# Side-chain substitutions in a minibinder against a DUF1579 domain protein

This site asks a binder to meet several kinds of chemistry at once. Aromatic and aliphatic side chains lie near charges of both signs, and an adjoining loop presents backbone carbonyls, amides and a carboxylate. Covering such a surface displaces water, a cost that close packing or new polar bonds must repay.

The target is a DUF1579 domain-containing protein from Bacteroidota, possibly a single domain of it: MRKLKTTLSIIIVLLYISLSNAQENNKTSASDFKLLVGTWQGTLTYLDYSSGKPYTMAAELEIKRLDKTNKFILSNIYPKEPSANSVDTLTISSNGRYIDNELIKLRKKLENGEIEIITEKPGKDGNDNKPAILRYTYTISKTAFKKRKDVQFTGETKWINRHEYSYKLKSGKS

The starting design is a 76-residue minibinder: MSKKYKSEVVALIKVGNKRFLPILYLDKDGKVKKVVLREILANGDLIREIEVDVDTDDPKEVEEIKKKMLEEFLNE

A model of the two together, with the target as the first chain:
């Protein structure tokens, strides 16, 4: 039985709320991202600018931690378009409030053990570079990693999904 | 930002490991009034861009402008 809808459901919700309040904060650490060290395979889905329709392509990711620092090196690999390969960094601020220039809005540990981190930064989006809030959602577990980008234009309430990476740990790398 | 011009995304330009998205801005008569050359990542994220104001309905002139913008971009 997954979840009881009686007295146990109330107790689990109260414990979940209490644990979520203890686990929910606006900080992260290298420990959350340490799980990502390794090799990942999956997909990149983004809105094609010409057609405006979703396009999905193969994507792989290699992540290394720079020694014992708060810095990670990310190698983006596109097997069917290697010319698009790139190397990025990801740095967690010393106070844990930022991933690079992205402000941590929420960090919580989900019931299934996944870590969800939501960040935001001011930016611009669309052909006309209109002011917007850029939101990134990181979902991290031992075997799965997702990162999605959503955008909310100034003065609007809706969020537009711009892209999503969805990865699974490669076999033999756990 | 003015809604006076319609924007049109045209074919992606690939040079080595760089990807450039040209965006044309047209008036109601179909004349191109601005060209933006936007360097992007594979996921579409903006790296940087440049723009040039123009006034042309000649496709050959648009292609020449795109070429000059690309050359300037790559010589940074």

All structures and binding outcomes here are computed predictions, not experimental measurements. Each variant makes one substitution in the current lead, initially the starting design, and is compared with that lead.

## 1. p.Ile40Lys

In essence, p.Ile40Lys pushes predicted binding sharply downward. Ile40, in the binder's fourth strand, rests against target Tyr49, and the lysine variant has no reliably modelled complex. A flexible, charged side chain is probably a poor replacement for a branched hydrocarbon beside this aromatic ring. The starting design remains the lead.

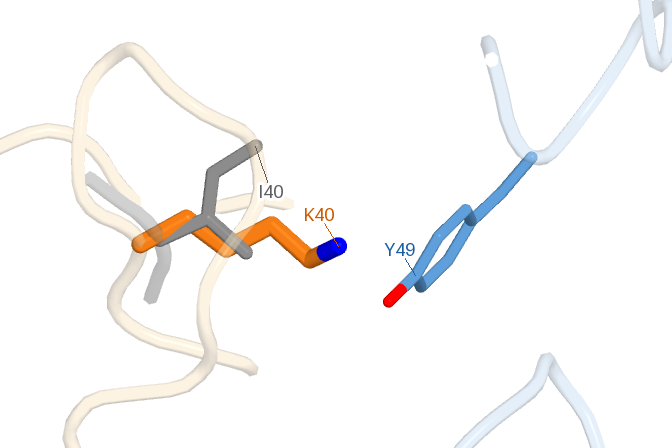
Close-up of p.Ile40Lys near target Tyr49, with the old side chain in gray, the new one in orange and target residues in blue. In every panel, a dashed line is a polar contact in that particular model; the description keeps to bonds found in a majority of the models.

## 2. p.Asp45Gln

The p.Asp45Gln variant is expected to be far less able to bind the target. Binder Asp45 sits in a loop and forms a salt bridge with target Lys149. With glutamine, the binder's placement becomes uncertain. The longer, neutral amide cannot supply the countercharge, which plausibly explains the loss. Asp45 is retained.

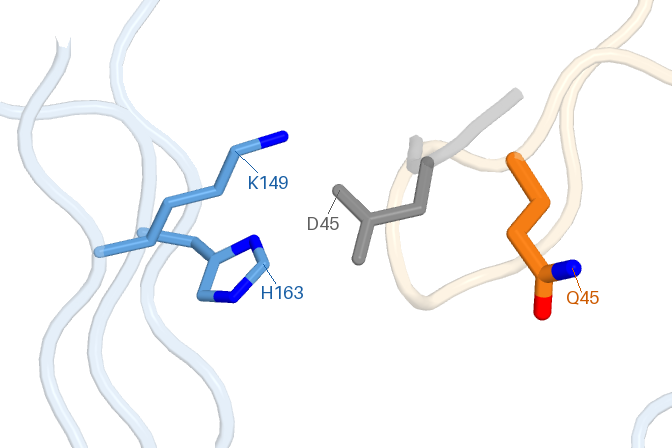
Position of p.Asp45Gln relative to target Lys149 and His163.

## 3. p.Ile23Gln

Predicted affinity for the p.Ile23Gln variant falls steeply. Ile23, in the binder's third strand, lies against target Asn127, and no dependable pose emerges after the substitution. Although glutamine could in principle hydrogen-bond to asparagine, the result suggests that the close fit of isoleucine matters more. The lead is unchanged.

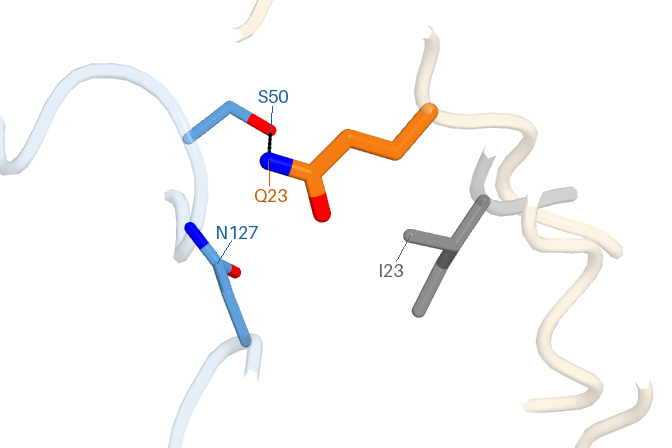
Close-up of p.Ile23Gln with target Ser50 and Asn127.

## 4. p.Gly16Gln

In this binder, p.Gly16Gln greatly reduces modelled binding. Gly16 occupies a binder loop and only grazes target Ser83, yet the variant cannot be placed with confidence. So slight a contact does not explain the result. The loop may need a backbone conformation that glycine adopts more readily than other residues. Gly16 stays.

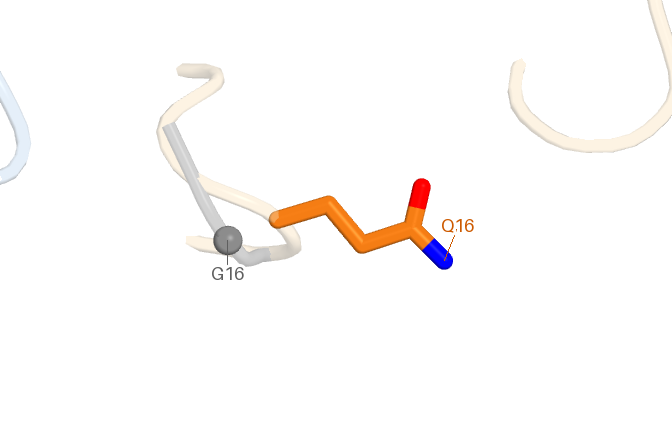
The p.Gly16Gln variant laid onto the earlier design's pose, with no target residue close enough to be drawn.

## 5. p.Arg38Gln

With p.Arg38Gln, predicted binding suffers. From the binder's fourth strand, Arg38 hydrogen-bonds to the backbone of target Gly126 and Asn127, and also to Asn129. Glutamine merely brushes Gly126 and Asn127, and binder Ser7 loses both its hydrogen bond and its packing with Asn127. The shorter side chain apparently lacks the reach and the donors to hold this target loop. The substitution is not kept.

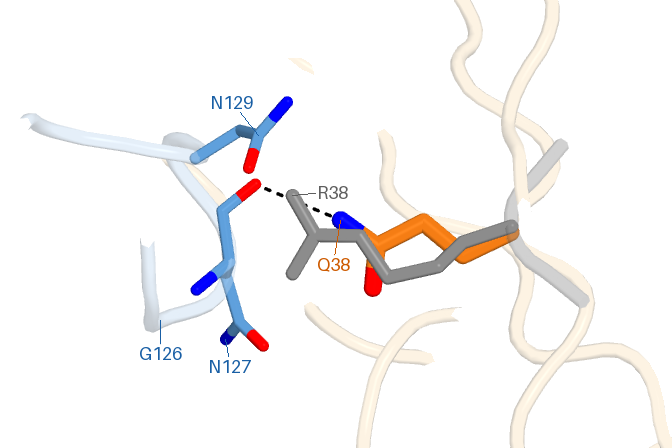
Close-up of p.Arg38Gln beside target Gly126, Asn127 and Asn129.

## 6. p.Arg38Leu

The p.Arg38Leu substitution drives computed binding far downward. Leucine has no side-chain donors to replace the binder arginine's bonds to target Gly126, Asn127 and Asn129, and the variant yields no trustworthy complex. Together with the milder loss for glutamine, this suggests that the position needs both length and hydrogen-bonding capacity. Arg38 remains.

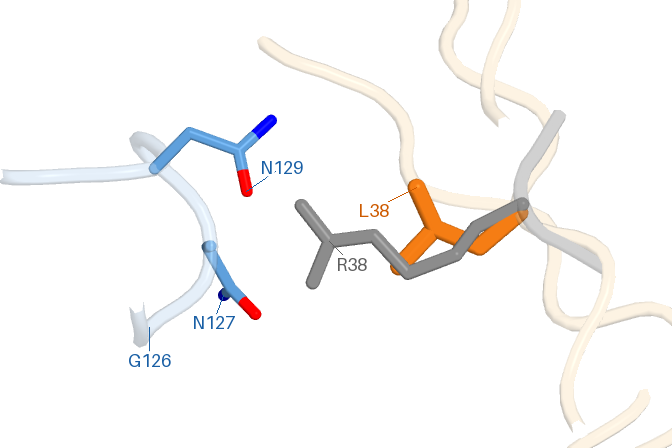
The p.Arg38Leu variant laid onto the earlier design's pose, near target Gly126, Asn127 and Asn129.

## 7. p.Gly44Lys

The p.Gly44Lys variant is predicted to be about as able to bind the target as the current lead. Gly44, in a binder loop, hydrogen-bonds through its backbone to target Tyr49. Lysine gives up that bond, but lies along target Tyr46 and Tyr49 and bonds to the backbone of Leu47. The gains and the loss appear to cancel, and the lead keeps its glycine.

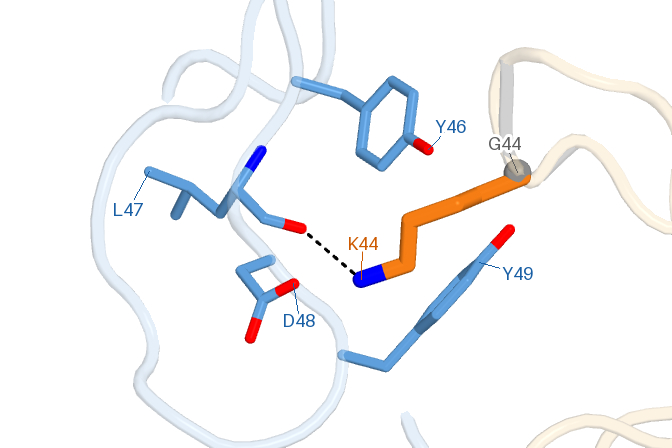
Close-up of p.Gly44Lys with target Tyr46, Leu47, Asp48 and Tyr49.

## 8. p.Ile23Leu

Predicted affinity for the p.Ile23Leu variant drops markedly. Binder Ile23 contacts target Asn127, whereas its isomer gives no credible bound pose. Since glutamine and leucine both fare badly, hydrophobicity alone seems insufficient. Both lack isoleucine's branch at the beta carbon, which may support the strand or set the shape that Asn127 meets. Ile23 is retained.

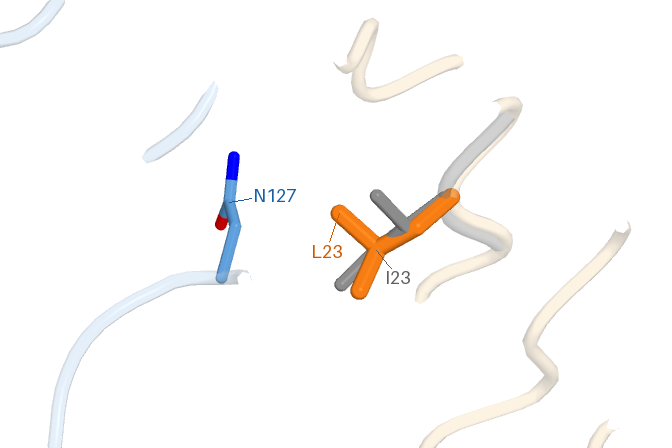
The p.Ile23Leu variant laid onto the earlier design's pose, beside target Asn127.

## 9. p.Tyr25Phe

In this binder, p.Tyr25Phe boosts predicted binding. Tyr25, in the binder's third strand, hydrogen-bonds to target Asp128 and the backbone of Asn127. Phenylalanine lacks the hydroxyl and instead sets its ring against both residues. The hydrogen bonds may have been worth less than the cost of stripping water from the hydroxyl, or may have kept the ring from settling closely. This variant becomes the current lead.

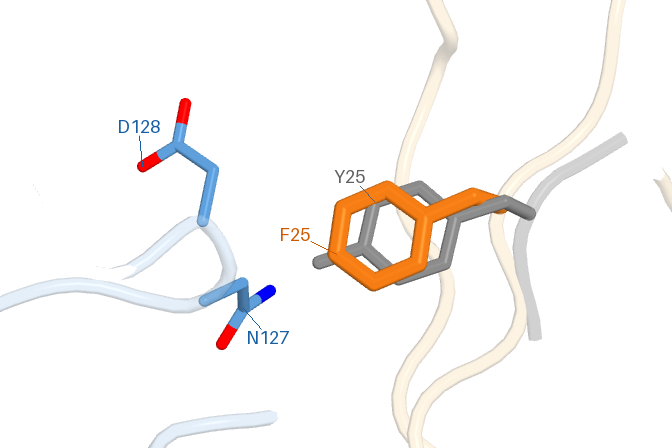
Close-up of p.Tyr25Phe next to target Asn127 and Asp128.

## 10. p.Arg19Gln

As for p.Arg19Gln, modelled binding suffers badly. In the current lead, Arg19 extends from the binder's third strand to form a salt bridge with target Glu81. The glutamine variant has no well-defined placement on the target. A shorter, uncharged side chain probably cannot sustain the pairing, so the lead keeps Arg19.

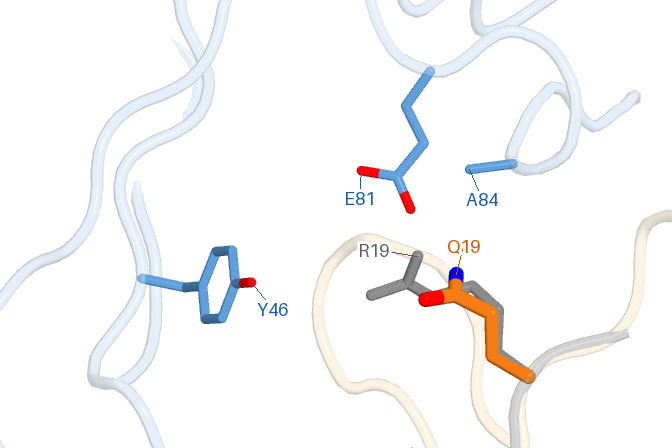
The p.Arg19Gln variant laid onto the earlier design's pose, with target Tyr46, Glu81 and Ala84.

## 11. p.Ala42Glu

Overall, p.Ala42Glu pushes expected binding steeply downward. The methyl group of Ala42, in a binder loop, touches target Tyr78. With glutamate, the complex is no longer predicted reliably. The carboxylate would likely be partly buried among nonpolar groups and close to the like charge of target Glu81. The lead is unchanged.

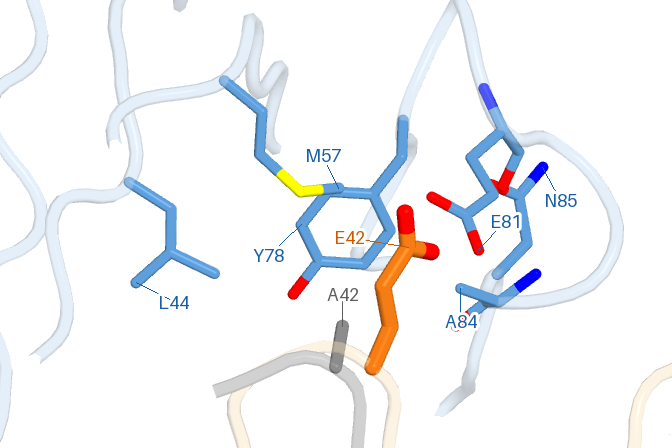
The p.Ala42Glu variant laid onto the earlier design's pose, among target Leu44, Met57, Tyr78, Glu81, Ala84 and Asn85.

## 12. p.Glu49Trp

The p.Glu49Trp variant is expected to leave the binder much less able to bind. Glu49, in the binder's fifth strand, hydrogen-bonds to target Asn129, while tryptophan only leans against it. Binder Arg38 also loses its bond to the backbone of target Asn127. Elsewhere, binder Ile40 gains contact with target Tyr49, and binder Asn43 gains a backbone hydrogen bond to target His163. These additions apparently cannot offset the disturbed polar network, and Glu49 stays.

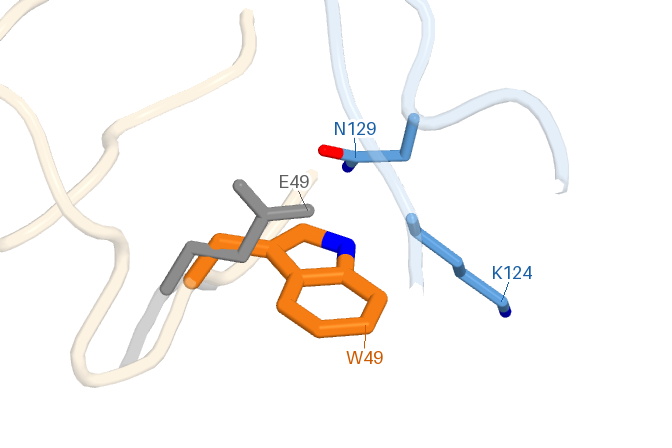
Close-up of p.Glu49Trp with target Lys124 and Asn129.

## 13. p.Ala42Ile

Predicted affinity for the p.Ala42Ile variant goes up. Where the binder's alanine reaches only target Tyr78, isoleucine contacts Met57, Tyr78, Glu81 and Ala84, and its backbone hydrogen-bonds to Tyr49. Binder Leu12 now meets target Tyr49, and binder Arg19 adds a hydrogen bond to Ser83 and contact with Ala84. Unlike glutamate, isoleucine seems to fill a largely nonpolar hollow without burying a charge. This variant, which also carries Phe25, becomes the current lead.

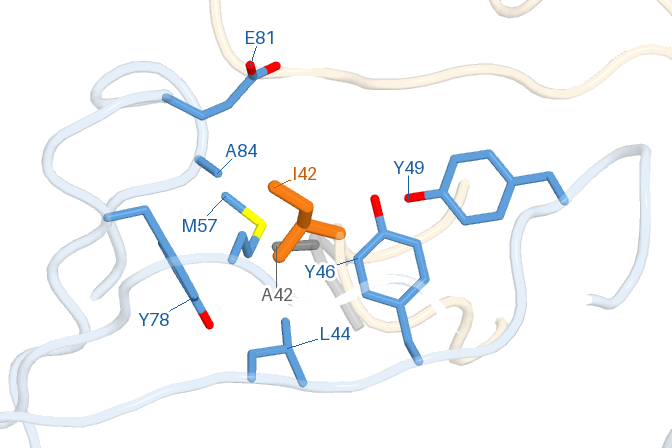
Close-up of p.Ala42Ile among target Leu44, Tyr46, Tyr49, Met57, Tyr78, Glu81 and Ala84.

## 14. p.Arg19Tyr

In this binder, p.Arg19Tyr reduces computed binding. Tyrosine preserves the binder arginine's packing against target Glu81 and Ala84, but trades the Glu81 salt bridge for a hydrogen bond and gives up the bond to Ser83. Binder Lys14 picks up Ser83, while binder Val9, Phe25 and Ile42 lose contact with target Ser50, Asp128 and Glu81, respectively. As with glutamine, the missing charge is a likely cause, although the retained packing may soften the loss. Arg19 is kept.

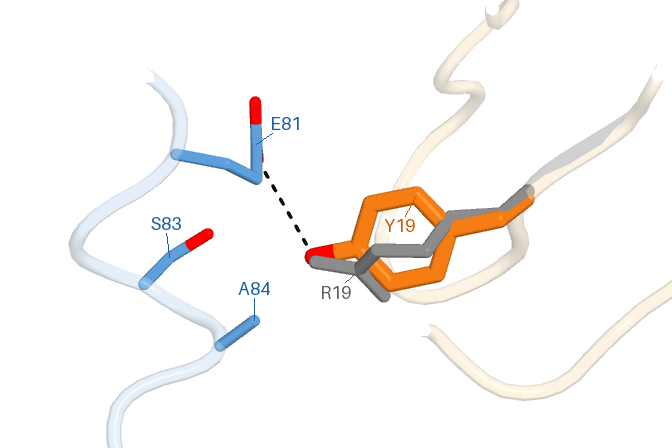
Close-up of p.Arg19Tyr with target Glu81, Ser83 and Ala84, the old binder laid onto the new pose.

## 15. p.Arg19Pro

With p.Arg19Pro, predicted binding suffers severely. Binder Arg19 engages target Glu81, Ser83 and Ala84, whereas the proline variant has no convincing pose. Proline shares the lack of charge of glutamine and tyrosine. It also has no backbone amide hydrogen, so it may disrupt the binder's strand. The lead is unchanged.

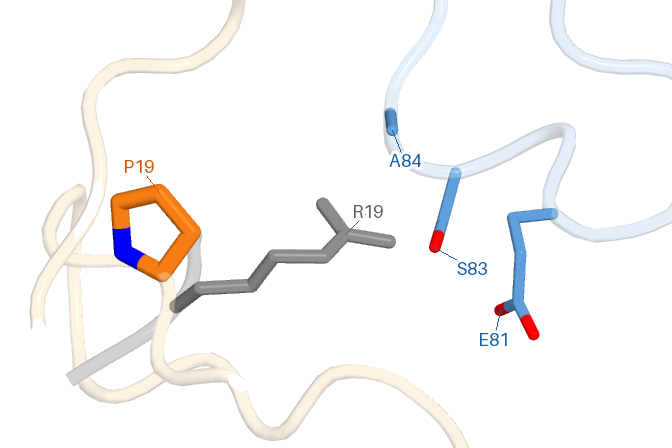
Position of p.Arg19Pro relative to target Glu81, Ser83 and Ala84.

## 16. p.Lys14Arg

In effect, p.Lys14Arg leaves predicted binding about where it is. Lys14, in the binder's second strand, forms a salt bridge with target Glu81, and arginine does the same. Binder Asn17 gains a contact with target Ser83, without evident benefit. Either cation appears to serve, and the lead retains lysine.

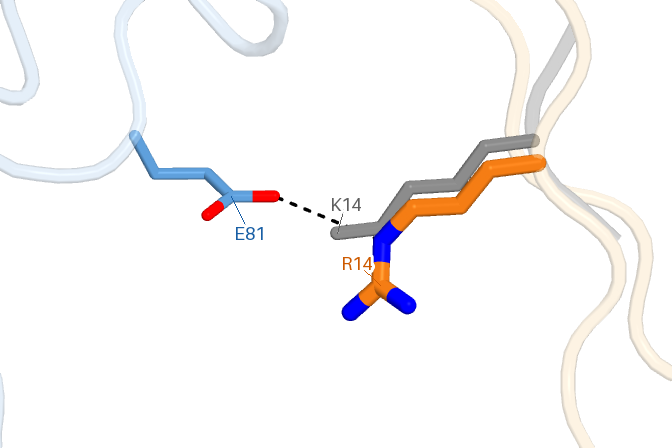
Close-up of p.Lys14Arg beside target Glu81.

## 17. p.Phe25His

The p.Phe25His variant is predicted to be less able to bind the target. Binder Phe25 covers target Asn127 and Asp128, but histidine contacts only Asp128, and binder Arg38 loses its bond to the Asn127 backbone. Both histidine and tyrosine trail phenylalanine, which suggests that this spot prefers a wholly nonpolar ring despite its polar neighbors. Phe25 stays.

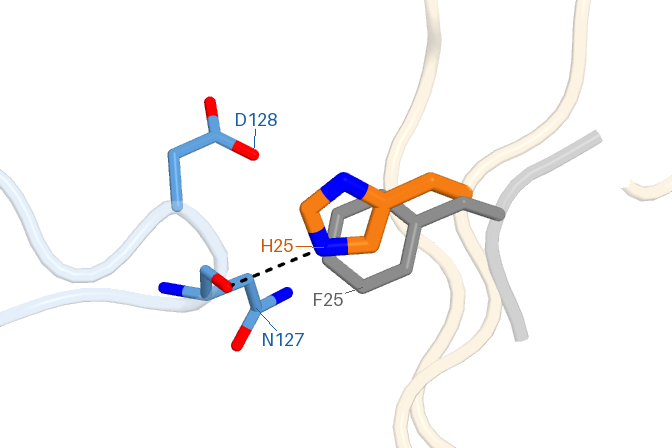
Close-up of p.Phe25His next to target Asn127 and Asp128.

## 18. p.Ile42Leu

Predicted affinity for the p.Ile42Leu variant stays roughly the same. Leucine keeps the binder isoleucine's backbone bond to target Tyr49 and its contacts with Met57, Tyr78, Glu81 and Ala84. It also reaches target Leu44 and Tyr46, while binder Val9 loses contact with Tyr49. This hollow seems to accept either aliphatic shape, in contrast to binder position 23. The lead keeps Ile42.

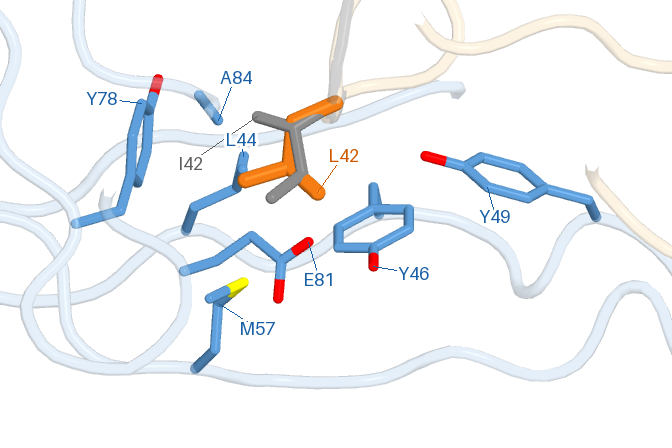
Close-up of p.Ile42Leu among target Leu44, Tyr46, Tyr49, Met57, Tyr78, Glu81 and Ala84.

## The resulting design

The best design carries p.Tyr25Phe and p.Ala42Ile. It is predicted to bind far better than the starting design, and its interface is modelled with confidence.

Its sequence is: MSKKYKSEVVALIKVGNKRFLPILFLDKDGKVKKVVLREILINGDLIREIEVDVDTDDPKEVEEIKKKMLEEFLNE

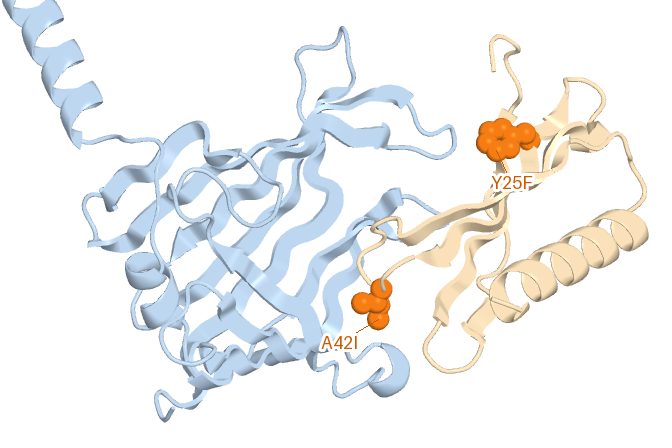
The whole final complex, with the target in pale blue, the binder in pale orange and the side chains that differ from the start as orange spheres.

## What the target asks of a binder

The predictions favor a sizeable aliphatic side chain, isoleucine or leucine, at binder position 42, facing target Met57, Tyr78 and Ala84. They also favor isoleucine at binder position 40, against target Tyr49. Binder Val9, Leu12 and Leu21 contact the same tyrosine, and binder Asn43 bonds to target Tyr165, but these positions are untested.

Around this nonpolar patch, the models favor complementary charges. Target Glu81 pairs with arginine at binder position 19 and with lysine or arginine at position 14, while target Lys149 pairs with binder Asp45.

At the target loop from Gly126 to Asn129, the preferred binder combines the hydrogen bonds of Arg38 and Glu49 with the close packing of Ile23 and Phe25. A polar target surface thus need not be met with polar groups at every position.

On the binder, the predictions argue against glutamate at position 42, lysine at 40, neutral replacements at 19, 38 or 45, tryptophan at 49 and polar rings at 25. Ile23 and Gly16 are best left alone, since even a conservative or peripheral substitution can carry a large predicted cost.